Designing a minibinder for a carrot protein

The target is a reverse transcriptase zinc-binding domain-containing protein from Daucus carota subsp. sativus.

Target sequence: MPKCAFFFWLAIKNRLLTKDKMRLFEMQVDPRCVLCNGGLESSHHLFSNCPFFAALRAESPVQFNADWDLCRTGAFFIGNTSRIKKRIGGLFIAVAIYHTWKERNFRIHNVGKHNSPSRVLLRVKEMVRERLFSCNSFKRMAANHPGIIPLLY

Starting binder: SIALLFVMLDAAILMGYKGKQEPVFEIYEEEKDKEVSEEDKEYFRDMLEDDRDKLDPELVKKIEKLIKKN

Computed backbone of the complex, before any changes:
């Protein structure tokens, strides 16, 4: 799956083809967010205000800036947090963005079929664990901080 | 800050290193002149320890420059 970094990059650059942009190109689309049905889809909605994404963000071990436009500048985190938690949090948000976009596309192409936020969260955490447990530097740091491994589950 | 580059590197390696790392190079060019703290250098040292063989050799050279930056 070579797509996570690519979609994260597109999100950072505000280049995902969201419905607000499709309407600027005069495409006839239902502008509603398919993830929540409560708002109009834009990158700001998807990654700031959308209840679907907010449910994923709430499970992060670090508190993220809720304003996606600030996150796009690199200002991801609120408060004072440790380096190892920042490493986990940065990876978590990149993977969460990827899976949010993937679920949005899935629902558009499979009307009436939904993966719940809880199901998507499991996939996000699995990918985060897969990456971090492949890193000897992370495993060494986690061995010295007993509260770190539980944050991944 | 240089946090965008860290996250891009982690995400790129996670997804399997096949094909272009071009988005990572683009973020590097945007971030390279920013201040690099000692905490930032530790992130890059960890990345090279774990993943040198998964990174484009030119990207490794650029990361090494960031670590040596005064």
């Amino acid at each position: 799956m070579p797509k996570c970094a690519f979609f994260f990059w597109l999100a950072i650059k505000n280049r995902l083809l969201t419905k607000d942009k499709m309407r600027l190109f005069e495409m006839q689309v239902d502008p509603r967010c398919v993830l929540c049905n409560g708002g109009l889809e834009s990158s700001h909605h998807l990654f700031s205000n959308c209840p679907f994404f907010a449910a994923l963000r709430a499970e992060s071990p670090v508190q993220f800036n809720a304003d996606w436009d600030l996150c796009r500048t690199g200002a991801f985190f609120i408060g004072n947090t440790s380096r190892i938690k920042k490493r986990i949090g940065g990876l978590f948000i990149a993977v969460a963005i990827y899976h949010t976009w993937k679920e949005r596309n899935f629902r558009i192409h499979n009307v009436g079929k939904h993966n719940s936020p809880s199901r998507v969260l499991l996939r996000v955490k699995e990918m985060v664990r897969e990456r971090l447990f492949s890193c000897n530097s992370f495993k060494r740091m986690a061995a010295n901080h007993p509260g770190i491994i539980p944050l991944l589950y | 800050s240089i946090a965008l580059l860290f996250v891009m590197l982690d995400a790129a390696i996670l997804m399997g290193y096949k094909g272009k790392q071009e988005p990572v190079f683009e973020i590097y060019e945007e971030e390279k002149d920013k201040e690099v703290s000692e905490e930032d250098k530790e992130y890059f040292r960890d990345m090279l320890e774990d993943d040198r063989d998964k990174l484009d050799p030119e990207l490794v050279k650029k990361i090494e420059k960031l670590i040596k930056k005064n």

All structures here are computed rather than measured, so every binding effect is a prediction.

Q: Do methionine in place of the binder's Leu14, glutamine in place of Glu39 and lysine in place of Tyr43 reduce affinity?

A: Yes, predicted affinity decreases, and the starting design remains the incumbent, the best so far. The binder shifts, and helix 1 residue 14 leaves the target's Met127. In helix 3, Gln39 loses a salt bridge to target Lys86, while Lys43 gives up tyrosine's hold on Arg83 and sits near Lys86, probably repelling it.

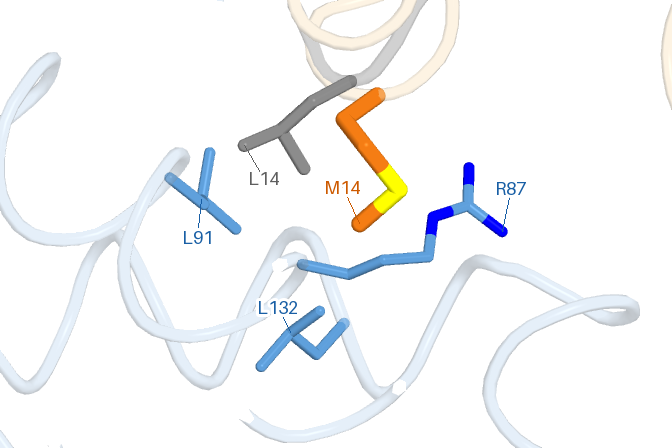
Met14 replacing leucine near target Arg87 and Leu91, with the old binder overlaid on the new pose (old side chain gray, new orange, target blue). Throughout, dashed lines are the polar contacts of just the one model drawn; the text counts only contacts that most of the models share.

Q: With asparagine in place of Asp51, does the binder hold on any differently?

A: Yes, it is predicted to lose hold. This helix 3 residue forfeits its salt bridge to target Arg131, and the binder's Tyr43 lets go of Arg83. Asparagine is similar in size, so the charge probably matters.

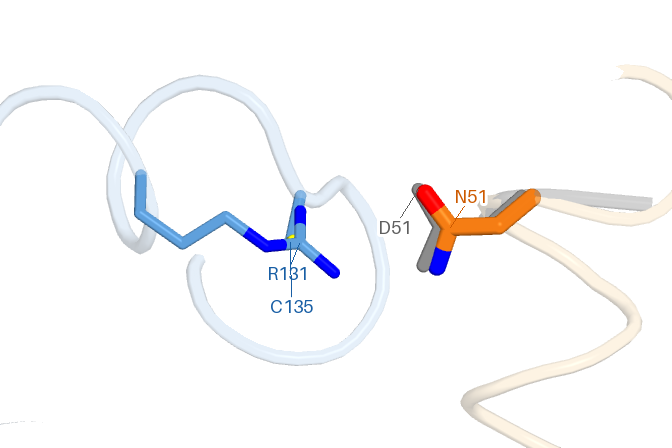
Asn51 replacing aspartate near target Arg131 and Cys135.

Q: What does glutamine in place of Glu42 do to binding?

A: It leaves predicted binding about unchanged, and the incumbent stays. Both side chains rest against target Arg83, suggesting that this contact needs no charge.

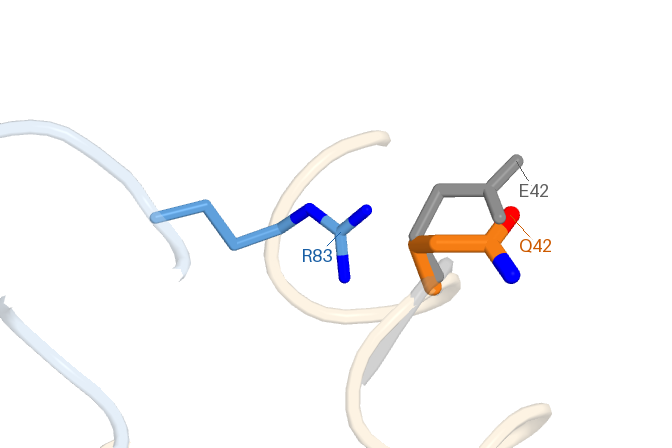
Gln42 replacing glutamate beside target Arg83.

Q: Relative to the incumbent, is a design with tryptophan in place of Met15, phenylalanine in place of Pro23 and valine in place of Asp50 tighter or looser?

A: Looser, as modeled. Both new rings find contacts, including target Ala5, but Val50 cannot make aspartate's hydrogen bonds to target Asn136 and Ser137. The binder's Asp10 also loses its salt bridge to Arg131. These polar losses may outweigh the added packing.

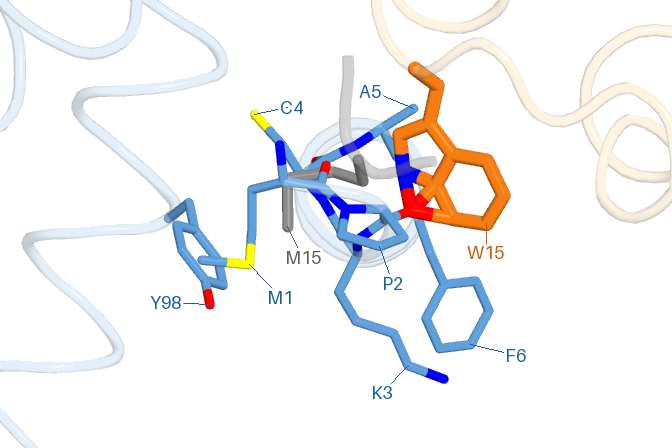
Trp15 replacing methionine near target Met1, Cys4 and Ala5.

Q: Is the interaction likely to be reinforced by phenylalanine in place of Ala3?

A: Yes, the predicted gain is large, and this design becomes the incumbent. Early in helix 1, alanine only grazes the target's Gly74 and Phe76. The ring reaches Phe76, Phe77, Lys86 and Gly90, apparently filling a hydrophobic space that a methyl group leaves open.

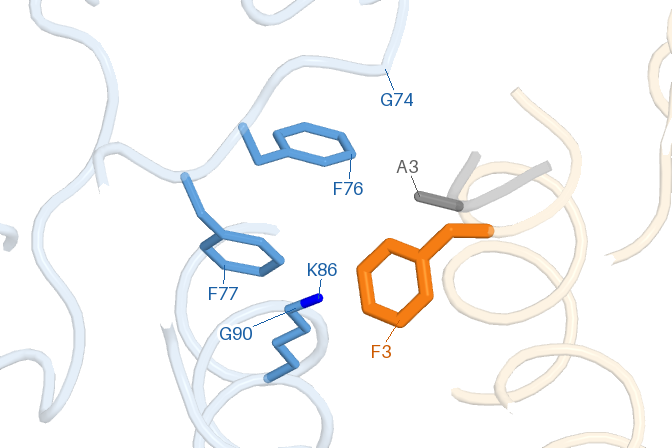
Phe3 replacing alanine among target Phe76, Phe77, Lys86 and Gly90.

Q: Do asparagine in place of Asp46, arginine in place of Glu49 and tryptophan in place of Asp50 reduce affinity?

A: Yes, predicted affinity falls sharply. Helix 3 loses salt bridges to target Arg83 and Arg140, and Trp50 lies against Ser137 and Arg140 without aspartate's hydrogen bonds. The binder shifts. Removing three acids and adding a base probably suits this positive surface poorly.

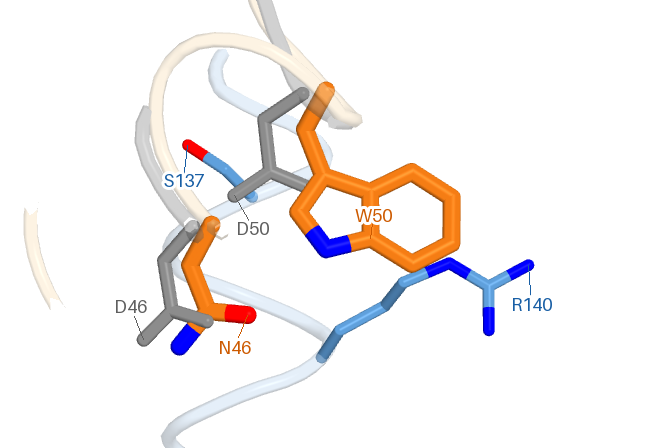
Trp50 and Asn46 replacing aspartates near target Ser137 and Arg140, with the old binder overlaid on the new pose.

Q: With tryptophan in place of Asp10, does the binder hold on any differently?

A: Yes, its predicted hold is far weaker, and it has no reliable placement. From helix 1, Asp10 bridges target Arg87 and Arg131 while touching Leu91. A bulky neutral ring cannot form those salt bridges and may not fit.

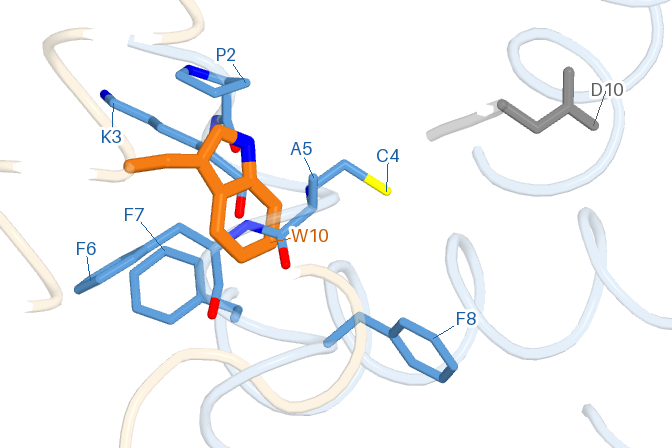
Trp10 replacing aspartate, with the variant overlaid on the earlier pose and target Pro2 through Phe8 drawn.

Q: What do phenylalanine in place of Leu4, leucine in place of Phe6 and glutamate in place of Val7 do to binding?

A: They severely impair predicted binding, leaving the pose uncertain. In the incumbent, Leu4 meets target Phe8, Ile12 and Phe76, Phe6 meets Arg87, and Val7 meets Phe8 and Gly90. Burying glutamate's charge there is a plausible cause, though no design isolates it.

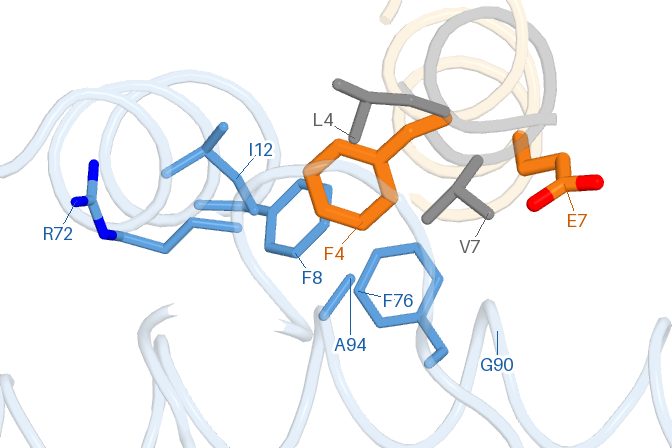
Phe4 and Glu7 replacing leucine and valine near target Phe8, Ile12 and Phe76, with the variant overlaid on the earlier pose.

Q: Is a design with glutamate in place of Tyr17, leucine in place of Gln21 and methionine in place of Glu42 tighter or looser than the incumbent?

A: Tighter, by prediction, and it takes over as incumbent. Loop positions 17 and 21 previously make no lasting contact; now Glu17 brushes target Lys3, Cys4 and Ala5, and Leu21 brushes Ala5. Met42 keeps the contact with Arg83. Such light touches do not clearly explain the gain.

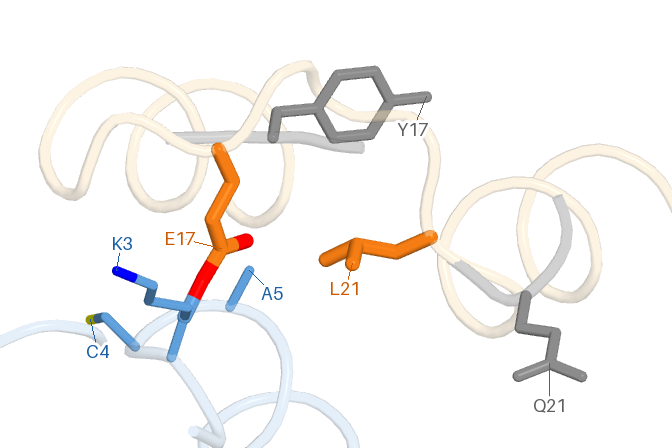
Glu17 and Leu21 replacing tyrosine and glutamine near target Lys3, Cys4 and Ala5.

Q: Is the interaction likely to be reinforced by aspartate in place of Phe3, tyrosine in place of Leu14 and tyrosine in place of Glu49?

A: No, it is predicted to be undermined. Asp3 gains salt bridges to target Arg83 and Lys86 but abandons Phe76, Phe77 and Gly90. Tyr14 loses Met127, and Tyr49 loses the salt bridge to Arg140. The new charge pairs apparently cannot offset these losses.

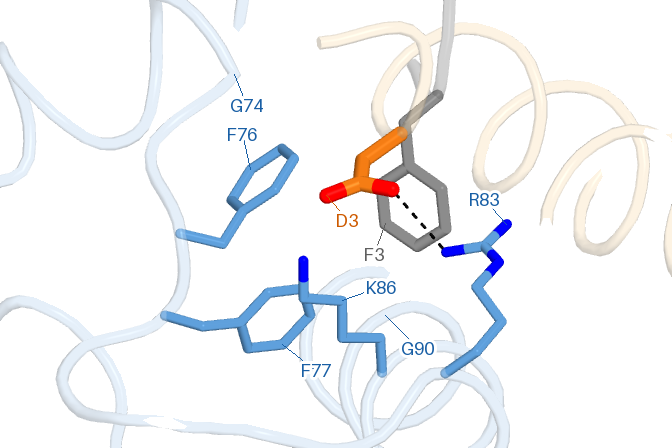
Asp3 replacing phenylalanine near target Phe76, Phe77, Arg83 and Lys86.

Q: Does glutamate in place of Met42 reduce affinity?

A: No, predicted affinity seems steady, and the incumbent keeps Met42. Either residue leans on target Arg83. This reversal suggests that the earlier gain comes from one or both loop mutations.

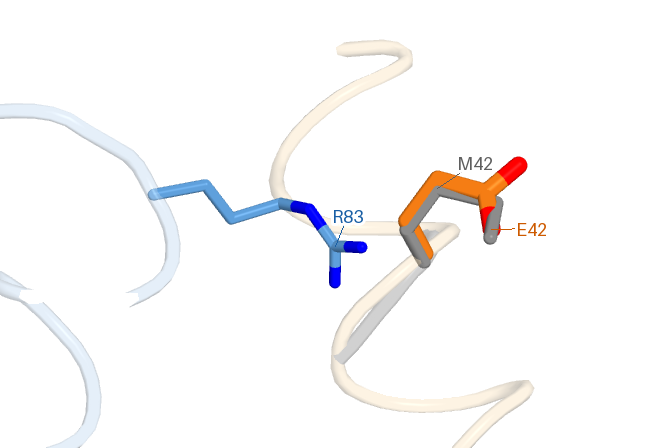
Glu42 replacing methionine beside target Arg83.

Q: With methionine in place of Glu49, does the binder hold on any differently?

A: Not really; the predicted hold is much as before, and the incumbent stays. The salt bridge to target Arg140 dwindles to a faint touch, so that pair seems dispensable. Position 49 is therefore unlikely to explain the earlier setbacks alone.

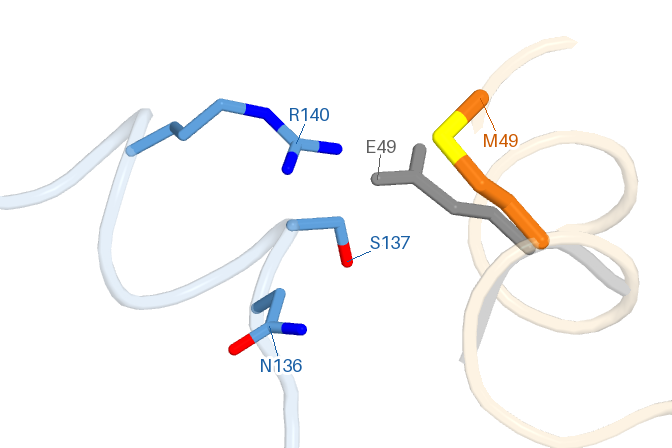
Met49 replacing glutamate near target Asn136, Ser137 and Arg140.

Q: What do isoleucine in place of Ala12, methionine in place of Pro23 and aspartate in place of Tyr43 do to binding?

A: They leave predicted binding roughly unchanged, and none is kept. Ile12 and helix 2's Met23 add packing on target Ala5. Asp43 trades tyrosine's backbone hydrogen bond to Arg83 and contact with Arg87 for a salt bridge to Arg83. Gains and losses may cancel.

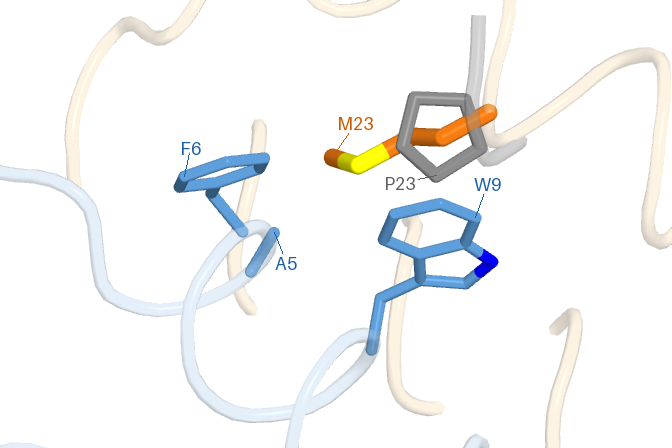
Met23 replacing proline near target Ala5, Phe6 and Trp9.

Q: Is a design with glutamate in place of Met8, asparagine in place of Asp10 and serine in place of Met47 tighter or looser than the incumbent?

A: Looser, the prediction says. Glu8 leaves target Phe8 and Trp9 for Ala5, and Asn10 makes a hydrogen bond to Arg131 where aspartate makes salt bridges to both Arg87 and Arg131. Ser47 loses only a marginal contact, so the helix 1 mutations are likelier causes.

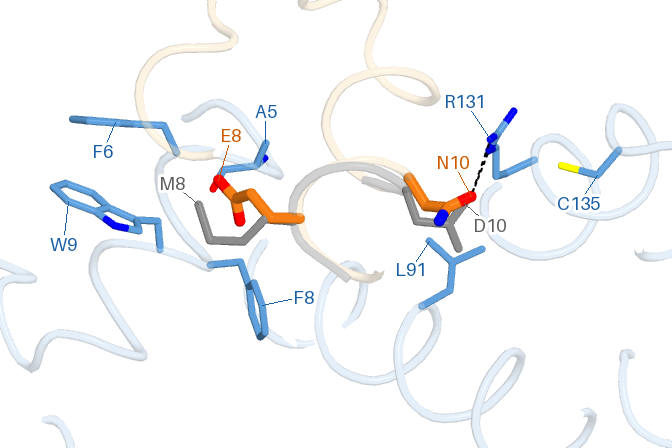
Glu8 and Asn10 replacing methionine and aspartate near target Phe8, Trp9 and Arg131.

Q: Is the interaction likely to be reinforced by isoleucine in place of Val7, leucine in place of Glu39 and glutamate in place of Met42?

A: Yes, it is predicted to strengthen, making this the incumbent. Ile7 keeps target Phe8 and Gly90, and its extra carbon lets it reach Phe76. Leu39 still touches Arg83, while the binder's Asp40 takes over the salt bridge to Lys86. Glu42 now pairs with Arg83, but makes little difference alone, so Ile7 or Leu39 probably contributes.

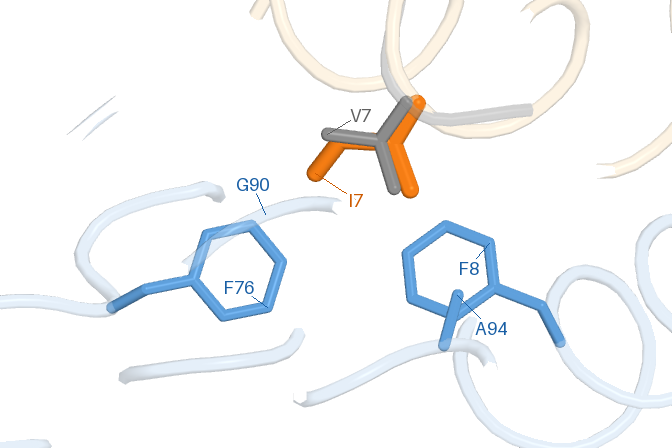
Ile7 replacing valine among target Phe8, Phe76, Gly90 and Ala94.

Q: Do alanine in place of Phe3, phenylalanine in place of Ile7 and asparagine in place of Leu21 reduce affinity?

A: Yes, predicted affinity drops steeply. Ala3 loses target Phe77, Lys86 and Gly90, and Asn21 loses its faint contacts. Phe7 reaches Phe77 but apparently cannot compensate, which fits the large benefit of Phe3 alone.

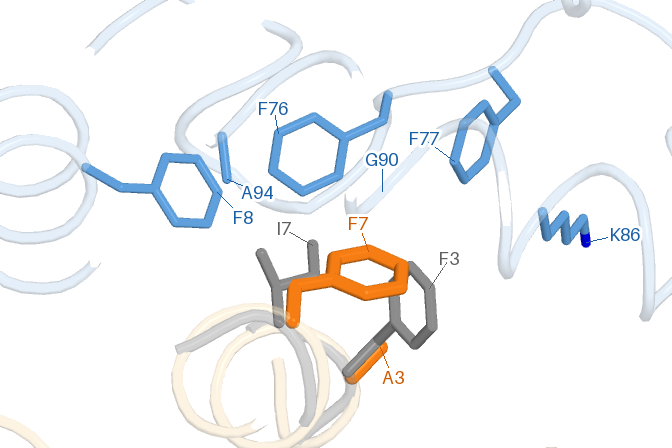
Phe7 and Ala3 replacing isoleucine and phenylalanine near target Phe8, Phe76, Phe77 and Gly90.

The best design carries Phe3, Ile7, Glu17, Leu21 and Leu39, and is predicted to bind far better than the start.

Final binder: SIFLLFIMLDAAILMGEKGKLEPVFEIYEEEKDKEVSELDKEYFRDMLEDDRDKLDPELVKKIEKLIKKN

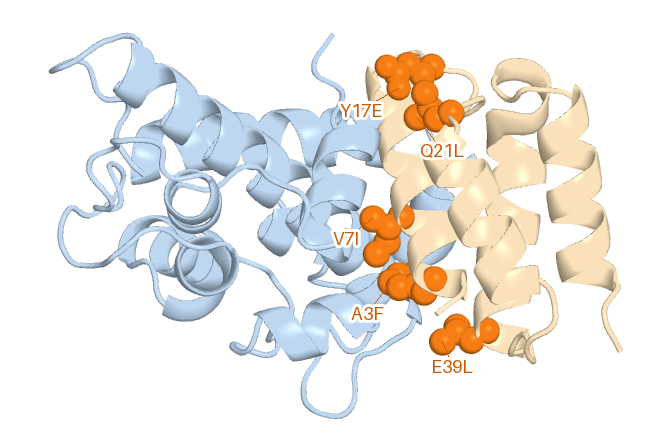
The final complex, with target pale blue, binder pale orange and side chains that differ from the start as orange spheres.

The predictions favor a hydrophobic face on binder helix 1: an aromatic ring at position 3, and aliphatic side chains at 4, 7 and 8, against the target's Phe8, Trp9, Phe76 and Phe77. They also favor aspartates at 10 and 51 for target Arg87 and Arg131 and, less certainly because they change only alongside other residues, at 46 for Arg83 and 50 for Asn136 and Ser137. Glu17 and Leu21 appear helpful as a pair, while positions 42 and 49 tolerate neutral replacements. The predictions disfavor shrinking position 3, putting charge on the hydrophobic face, adding bulk at 10, and bringing positive side chains toward the target's arginines and lysines.